# Side-chain changes in a nanobody against a PadR protein

The target was the transcription regulator PadR N-terminal domain-containing protein from Bacillota.

Target sequence: MKEQITRRIFNGLIYVHILHHGNIGEFYGSWMIEELKEHGYNISPGTLYPLLKSMVEENLIEKEDRNVNGKIRKYYKTTQKGNKLLFELKNNLKELFNDIELQ

Starting nanobody, numbered sequentially along the chain: EVQLVESGGGLVQPGGSLTLSCAASGSTSRINNMAWYRQAPGKKRELVAGITANGDAFYMDSVKGRFTISRDNAKNSVYLQMNSLRAEDTAVYYCTAELLGRGRLSVEDYWGQGTLVTVSS

Modelled complex:
């Protein structure tokens, strides 16, 4: 029960992490895997890359191929549509946090 | 570490216009996203508009087409041009700034004290 509930919440929060880091700058897939792991989100490449693909298809993030040290690497950043969603999600989380910590 | 001061609020007739300004001071080099919120009496605070560090703006449906958010990163300021004002826009308007932590690992929100906008016939 605890593990199932925690995993569902973490999976939903992964979208917020992706949008957030794409808002701050840009990222590539293996960087995001390590960043999520540092926050306790153990996500495989087999799960993350289809998620990134679907978010690109929904125009929440966009990708750009870039030459990095002689290799082509896919970089992602959050679109204007994605940033609107990010701001709305952050606002919803702030409201939840306030409700849970009512005086 | 960051202080935000709003200005430009006041009394205006329906259909009128106001420009709100918000100036940031302090450790402003780490400011990322900025936004305007508002809170009407007896109501919940709501997001109005936001703008990214690179100038991408977005608006809630209730104000889209009437309000314009802009920012001047050199002045560490954000503005809200409010046109076609309605009685329902009456609220205290708050400026917010998102501060990035070291290494992109933490984000802290700062809020101004607010500026009152009253739209009254």
């Amino acid at each position: 029960m605890k593990e199932q509930i925690t995993r569902r919440i973490f999976n939903g929060l992964i979208y917020v992490h992706i949008l957030h880091h794409g808002n701050i700058g840009e990222f590539y897939g293996s960087w995001m895997i390590e960043e999520l792991k540092e926050h306790g989100y153990n996500i495989s490449p087999g799960t993350l890359y289809p998620l990134l693909k679907s978010m690109v298809e929904e125009n929440l993030i966009e990708k750009e191929d870039r030459n990095v040290n002689g290799k082509i690497r896919k970089y992602y950043k959050t679109t204007q549509k994605g940033n609107k969603l990010l701001f709305e999600l952050k606002n919803n989380l702030k409201e939840l946090f306030n409700d849970i910590e009512l005086q | 570490e960051v202080q935000l001061v709003e200005s430009g609020g006041g009394l205006v007739q329906p259909g009128g216009s106001l420009t709100l300004s918000c100036a940031a001071s302090g450790s402003t080099s780490r400011i990322n996203n900025m936004a305007w919120y508002r809170q009407a009496p007896g109501k919940k605070r709501e997001l109005v508009a936001g703008i990214t560090a690179n100038g991408d703006a977005f608006y809630m449906d209730s104000v889209k087409g009437r309000f314009t958010i802009s920012r001047d990163n050199a002045k560490n300021s954000v503005y809200l041009q409010m046109n076609s004002l309605r009685a329902e826009d009456t609220a205290v308007y708050y400026c917010t700034a998102e501060l990035l932590g070291r290494g992109r690992l933490s984000v802290e929100d700062y809020w101004g004290q607010g500026t009152l906008v009253t739209v009254s016939s």

All structures and outcomes described here were computed, and none was confirmed by experiment.

## D to Q at position 56

The first candidate changed D to Q at position 56 in CDR2, where the aspartate had no stable contact with the target. The predicted effect on binding was neutral, and the starting design remained the incumbent, the best design so far. The glutamine rested against target Q80 and hydrogen-bonded to target N83, while binder D61 lost its salt bridge to target K84. Gain and loss may have offset each other.

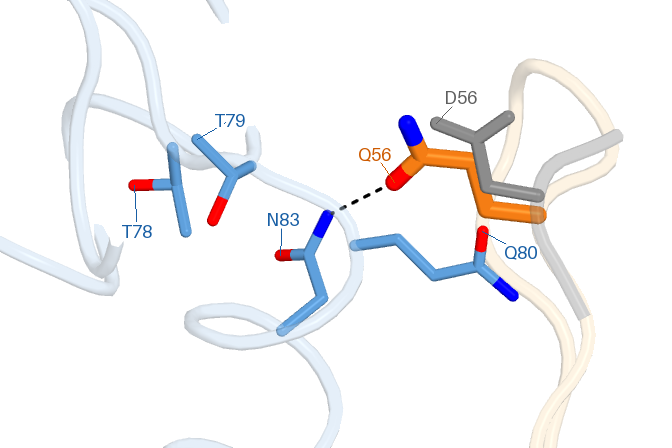
D to Q at position 56 near target Q80 and N83, with the old side chain in gray, the new one in orange and target residues in blue. Throughout, dashed lines are the polar contacts of just the one model drawn; the text goes by what most predictions agree on, which may be fewer bonds.

## G to A at position 50

The change of G to A at position 50 added a methyl group to a CDR2 residue that grazed target F87. The main finding was that it weakened the predicted interaction, and it was discarded. No reliable pose emerged, so contacts could not explain the result, although there may have been too little room for a side chain beside the target's ring.

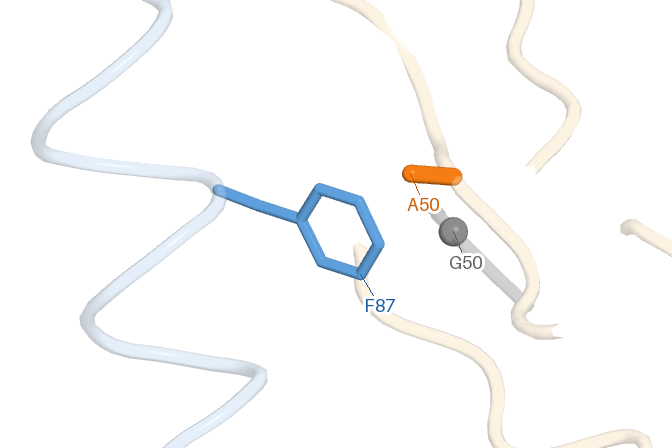
G to A at position 50, shown with target F87.

## L to G at position 105

In CDR3, L to G at position 105 removed a side chain that only brushed target E35. The consequence was improved predicted binding, and this candidate became the incumbent. The glycine backbone hydrogen-bonded to target H20. Binder R104 formed a salt bridge with target E38, and binder L47 and D56 settled against target N91 and Q80, respectively, although binder D61 lost its bridge to target K84. Glycine's flexibility probably let the loop approach the target more closely.

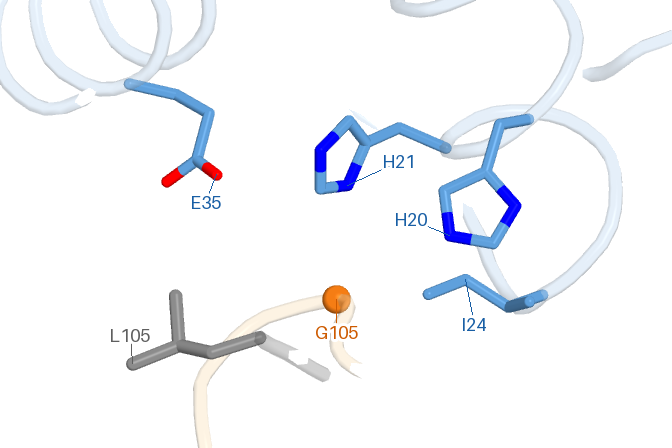
L to G at position 105, shown with target H20, H21, I24 and E35.

## N to L at position 33 and F to W at position 58

This candidate combined N to L at position 33 in CDR1 with F to W at position 58 in CDR2. The asparagine had hydrogen-bonded to target N23 and touched F87, while the phenylalanine had lain against target Q80, N83, K84 and F87. With both applied, predicted binding was greatly reduced, and the incumbent stood. The binder could not be placed with confidence. A lost polar group or an oversized ring could have been responsible.

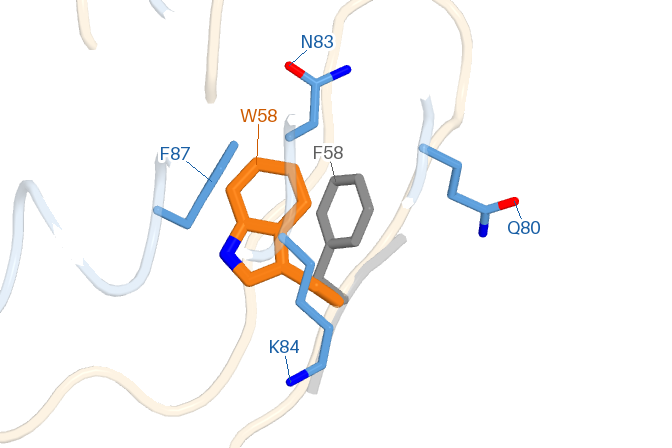
F to W at position 58, superimposed on the incumbent's pose beside target Q80, N83, K84 and F87.

## D to Q at position 56, alongside G105

D to Q at position 56 was tried again, now that the aspartate touched target Q80. The computed effect on binding was neutral, and the change was not kept. Glutamine preserved that contact and added a hydrogen bond to target N83, this time with no loss elsewhere, which suggested that the bond itself was worth little.

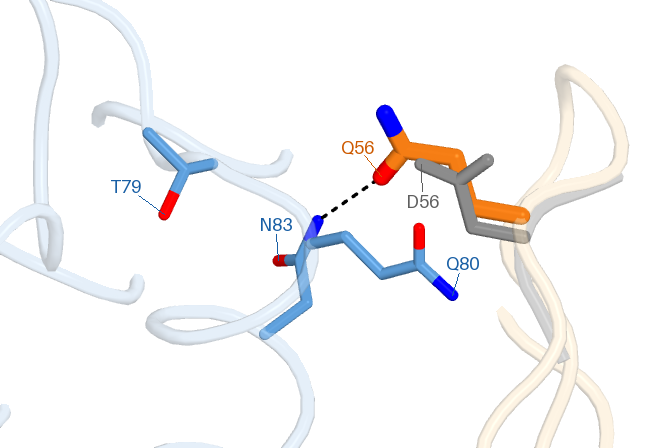
D to Q at position 56, shown with target T79, Q80 and N83.

## Y to M at position 59 and G to R at position 103

Y to M at position 59 in CDR2 came with G to R at position 103 in CDR3. The tyrosine had skimmed target K84, and the glycine had no consistent partner. What mattered about this pair was that it strengthened the predicted interaction, and both changes entered the incumbent.

Binder M59 and R103 made only glancing contact with target K84 and E38, respectively. Binder D61 regained its bridge to target K84, and binder R104 exchanged its bridge to target E38 for a hydrogen bond to the backbone of target E26. The benefit may have been indirect, or aided by positive charge near the target's glutamates, but neither change could be credited alone.

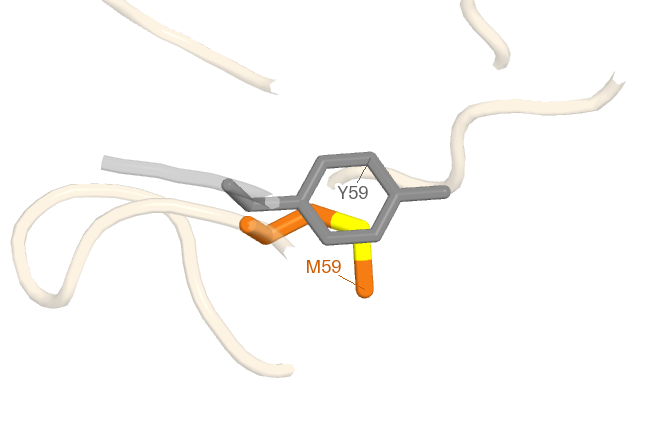
Y to M at position 59, with no target residue near enough to be drawn.

## D to Q at position 56 and A to H at position 57

D to Q at position 56 was next paired with A to H at position 57. Both old residues had met target Q80, the aspartate by packing and the alanine through a backbone hydrogen bond. Predicted binding held, and the incumbent was retained. Both contacts survived, binder Q56 bonded to target N83, and binder A35 came against target F87. These additions apparently mattered little.

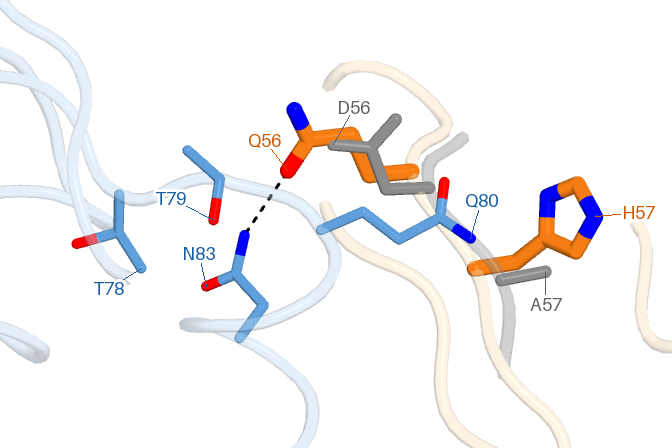
D to Q at position 56 and A to H at position 57, shown with target T78, T79, Q80 and N83.

## E to W at position 98 and G to T at position 105

Within CDR3, E to W at position 98 replaced the salt-bridge partner of target K90, and G to T at position 105 replaced the glycine bonded to target H20. With these applied, binding was expected to be much reduced, and both were dropped. The tryptophan lay against target L86, F87 and K90, while the threonine lost the backbone bond and merely grazed target H20, H21 and E35. The added hydrophobic contact seemingly could not make up for the missing charge pair, a stiffer loop, or both.

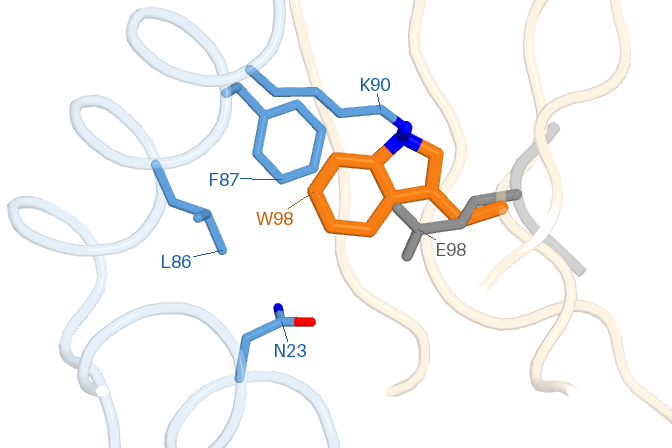
E to W at position 98, shown with target N23, L86, F87 and K90.

## D to Q at position 56, alongside M59 and R103

D to Q at position 56 returned alone, again replacing an aspartate that rested on target Q80. Its modelled effect on binding was neutral, leaving the incumbent in place. The glutamine kept that contact and bonded to target N83, and binder R103 bridged to target E35. Such polar contacts may gain little because they replace interactions with water.

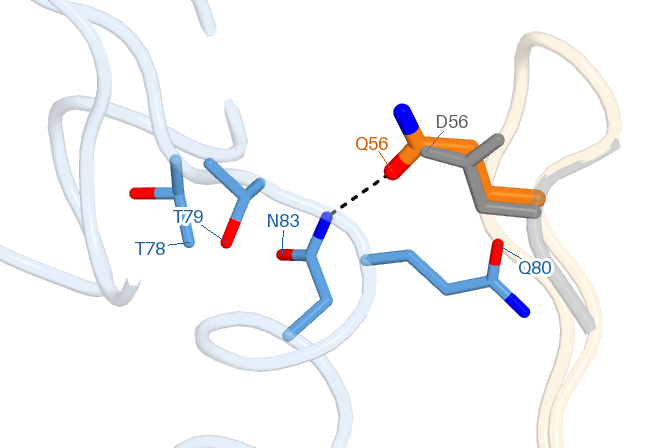
D to Q at position 56, shown with target T78, T79, Q80 and N83.

## N to S at position 33

N to S at position 33 shortened the residue that hydrogen-bonded to target N23 and leaned on F87. The essential result was a weaker predicted interaction, so the asparagine stayed. Serine kept both contacts, while binder R104 traded its bond to the backbone of target E26 for a salt bridge with target E35. The contacts did not clearly explain the decline, though asparagine may have fitted the site more closely.

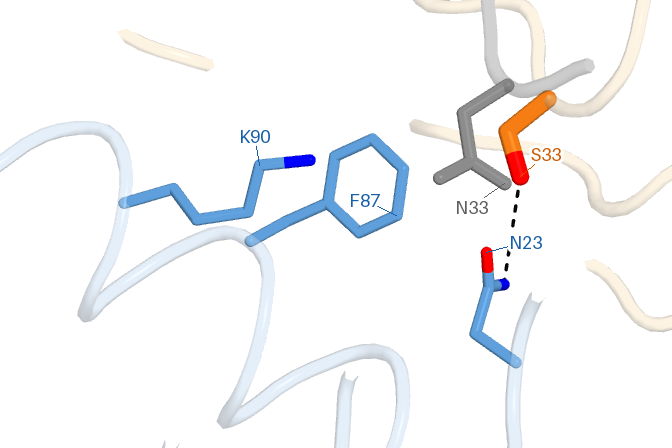
N to S at position 33, shown with target N23, F87 and K90.

## A to H at position 57

A to H at position 57 was then made alone, at the residue whose backbone bonded to target Q80. Here predicted binding held, and the incumbent was unchanged. Histidine made the same bond, and a main-chain contact presumably depended little on the side chain.

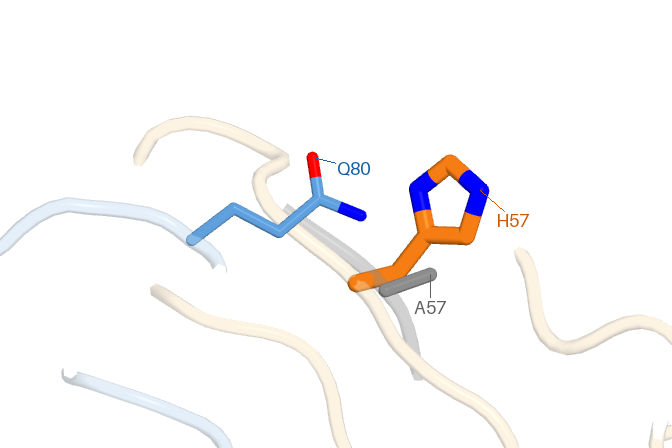
A to H at position 57, shown with target Q80.

## L to I at position 100 and R to G at position 104

L to I at position 100 accompanied R to G at position 104. The leucine had packed against target I24, and the arginine had lain on target W31 while bonding to the backbone of target E26. With both in place, predicted binding was reduced, and neither was adopted. Isoleucine still reached target I24, whereas the glycine had no lasting contact. Loss of the long, charged side chain was a plausible cause, but a cost from isoleucine's different branching could not be excluded.

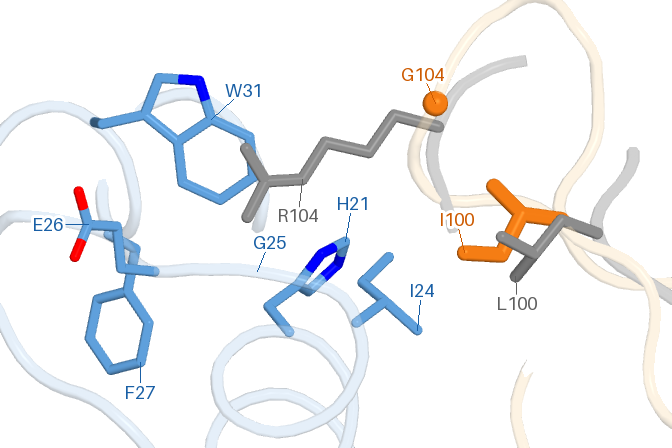
L to I at position 100 and R to G at position 104, shown with target I24, E26, W31 and their neighbors.

## T to H at position 52 and A to Y at position 57

In CDR2, T to H at position 52 was combined with A to Y at position 57. The threonine had touched target N83, and the alanine backbone had bonded to target Q80. The predicted effect was favorable for binding, and the candidate became the incumbent.

Histidine hydrogen-bonded to the backbone of target N23, and tyrosine kept the bond to target Q80. Binder N33 and Y37 gained hydrogen bonds to target N83 and N91, respectively, and binder A35 met target F87, while binder R104 released target E26. The histidine's new bond may have helped seat the binder, although no candidate separated the two changes.

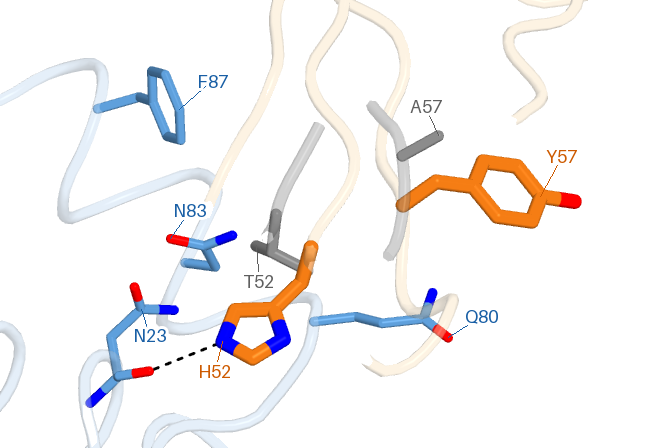
T to H at position 52 and A to Y at position 57, shown with target N23, Q80, N83 and F87.

## R to K at position 104

R to K at position 104 replaced an arginine that now lay on target W31 and bridged to target E35 and E38. The point to note was that it left the predicted interaction about the same, and the incumbent stood. Lysine only brushed target W31 and formed neither bridge. A nearby positive charge may therefore have sufficed, consistent with the poorer result for the candidate carrying glycine here.

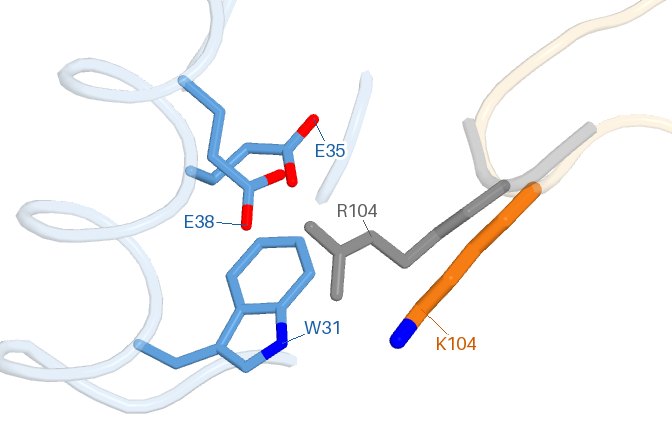
R to K at position 104, shown with target W31, E35 and E38.

## F to Y at position 58

F to Y at position 58 added a hydroxyl to the ring that sat against target N83, K84 and F87. As a consequence, predicted binding worsened sharply, and the change was rejected. The binder shifted, placing the tyrosine against target K84, F87 and E88. Binder N33, A35 and Y37 lost their recently gained interactions with target N83, F87 and N91, respectively, while binder Y37, K44 and L47 engaged target K94, D99 and N91. The original pose probably could not accommodate the polar hydroxyl.

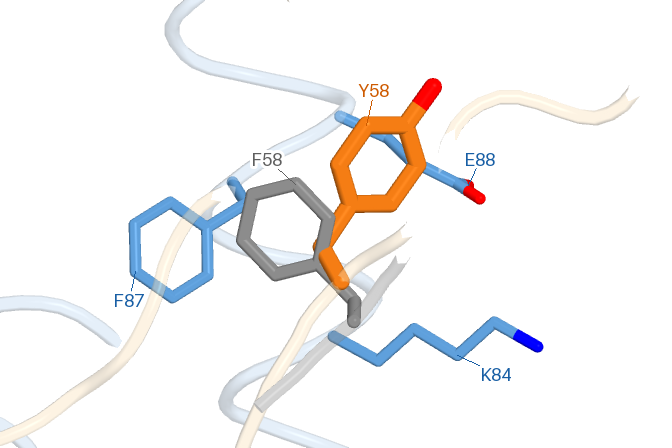
F to Y at position 58 beside target K84, F87 and E88, with the incumbent superimposed on the candidate's pose.

## N to H at position 32 and H to Y at position 52

N to H at position 32 and H to Y at position 52 altered residues that both hydrogen-bonded to target N23, the latter to its backbone. With these applied, modelled binding was greatly reduced, and the incumbent was kept. Binder H32 retained its bond and packed against target N23 and I24, but binder Y52 gave up the backbone bond and lay on target N83 and F87. Binder N33 and F58 lost their interactions with target N83, and binder Y37 its bond to target N91. The larger tyrosine may have disturbed this network, though the change at position 32 could have contributed.

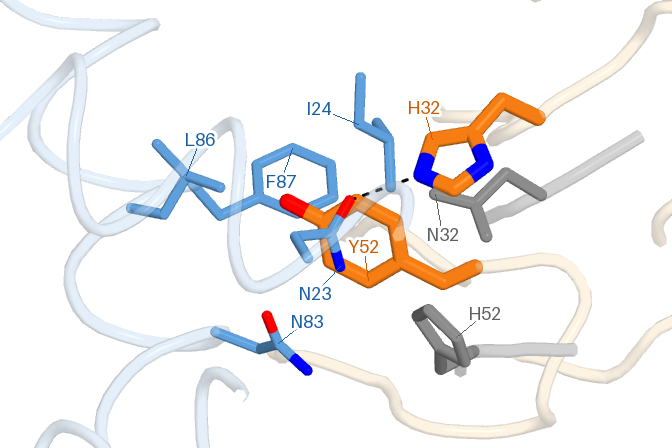
N to H at position 32 and H to Y at position 52, shown with target N23, I24, N83, L86 and F87.

## F to E at position 58

F to E at position 58 put a carboxylate in place of the ring contacting target N83, K84 and F87. The predicted effect was strongly unfavorable for binding, and phenylalanine was retained. Glutamate touched target K84 and F87 and formed a salt bridge with the lysine, but the binder shifted, with the same gains and losses elsewhere as for tyrosine. The site appeared to need a nonpolar ring more than a complementary charge.

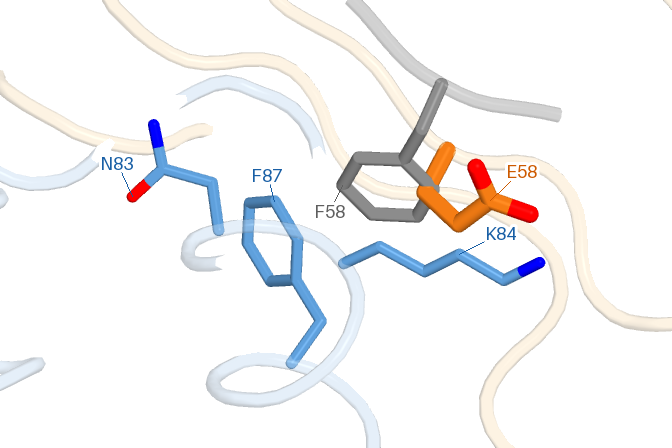
F to E at position 58, shown with target N83, K84 and F87.

## The resulting design and the target's preferences

The best design overall carried T to H at position 52, A to Y at position 57, Y to M at position 59, G to R at position 103 and L to G at position 105. It was predicted to bind far better than the starting nanobody, with a confidently modelled interface.

Final sequence: EVQLVESGGGLVQPGGSLTLSCAASGSTSRINNMAWYRQAPGKKRELVAGIHANGDYFMMDSVKGRFTISRDNAKNSVYLQMNSLRAEDTAVYYCTAELLGRRRGSVEDYWGQGTLVTVSS

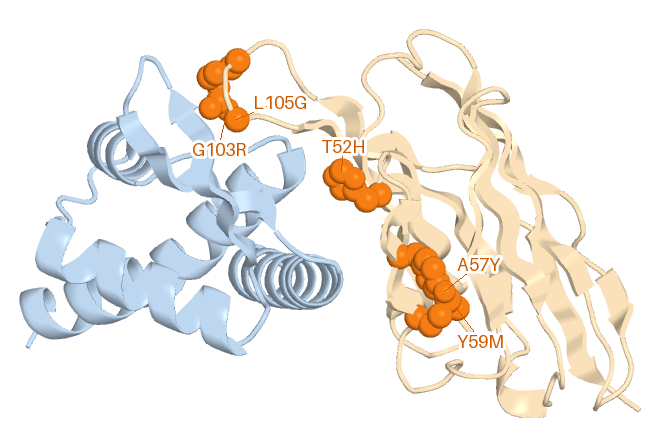
The whole final complex, with the target in pale blue, the binder in pale orange and side chains that differ from the start as orange spheres.

The predictions favored close packing around target F87 by binder N33, A35, L47 and F58, with glycine at position 50 and phenylalanine at position 58. Around this center they favored hydrogen-bonding side chains: binder N32, N33 and H52 toward target N23, N33 also toward target N83, and Y37 toward target N91. Binder K44, D61, E98 and D109 paired with target E95, K84, K90 and K94, respectively, though none was changed alone. In CDR3, the preferred designs had leucine at position 100 against target I24, positive residues at positions 103 and 104, and glycine at position 105 beside target H20. Binder positions 56 and 57 tolerated the alternatives tried.

The predictions argued against a polar or charged replacement at position 58, alanine at position 50 and serine at position 33. Less certainly, because the changes came in pairs, they also disfavored larger rings at positions 52 and 58, loss of charge at position 98 or 104, and threonine at position 105.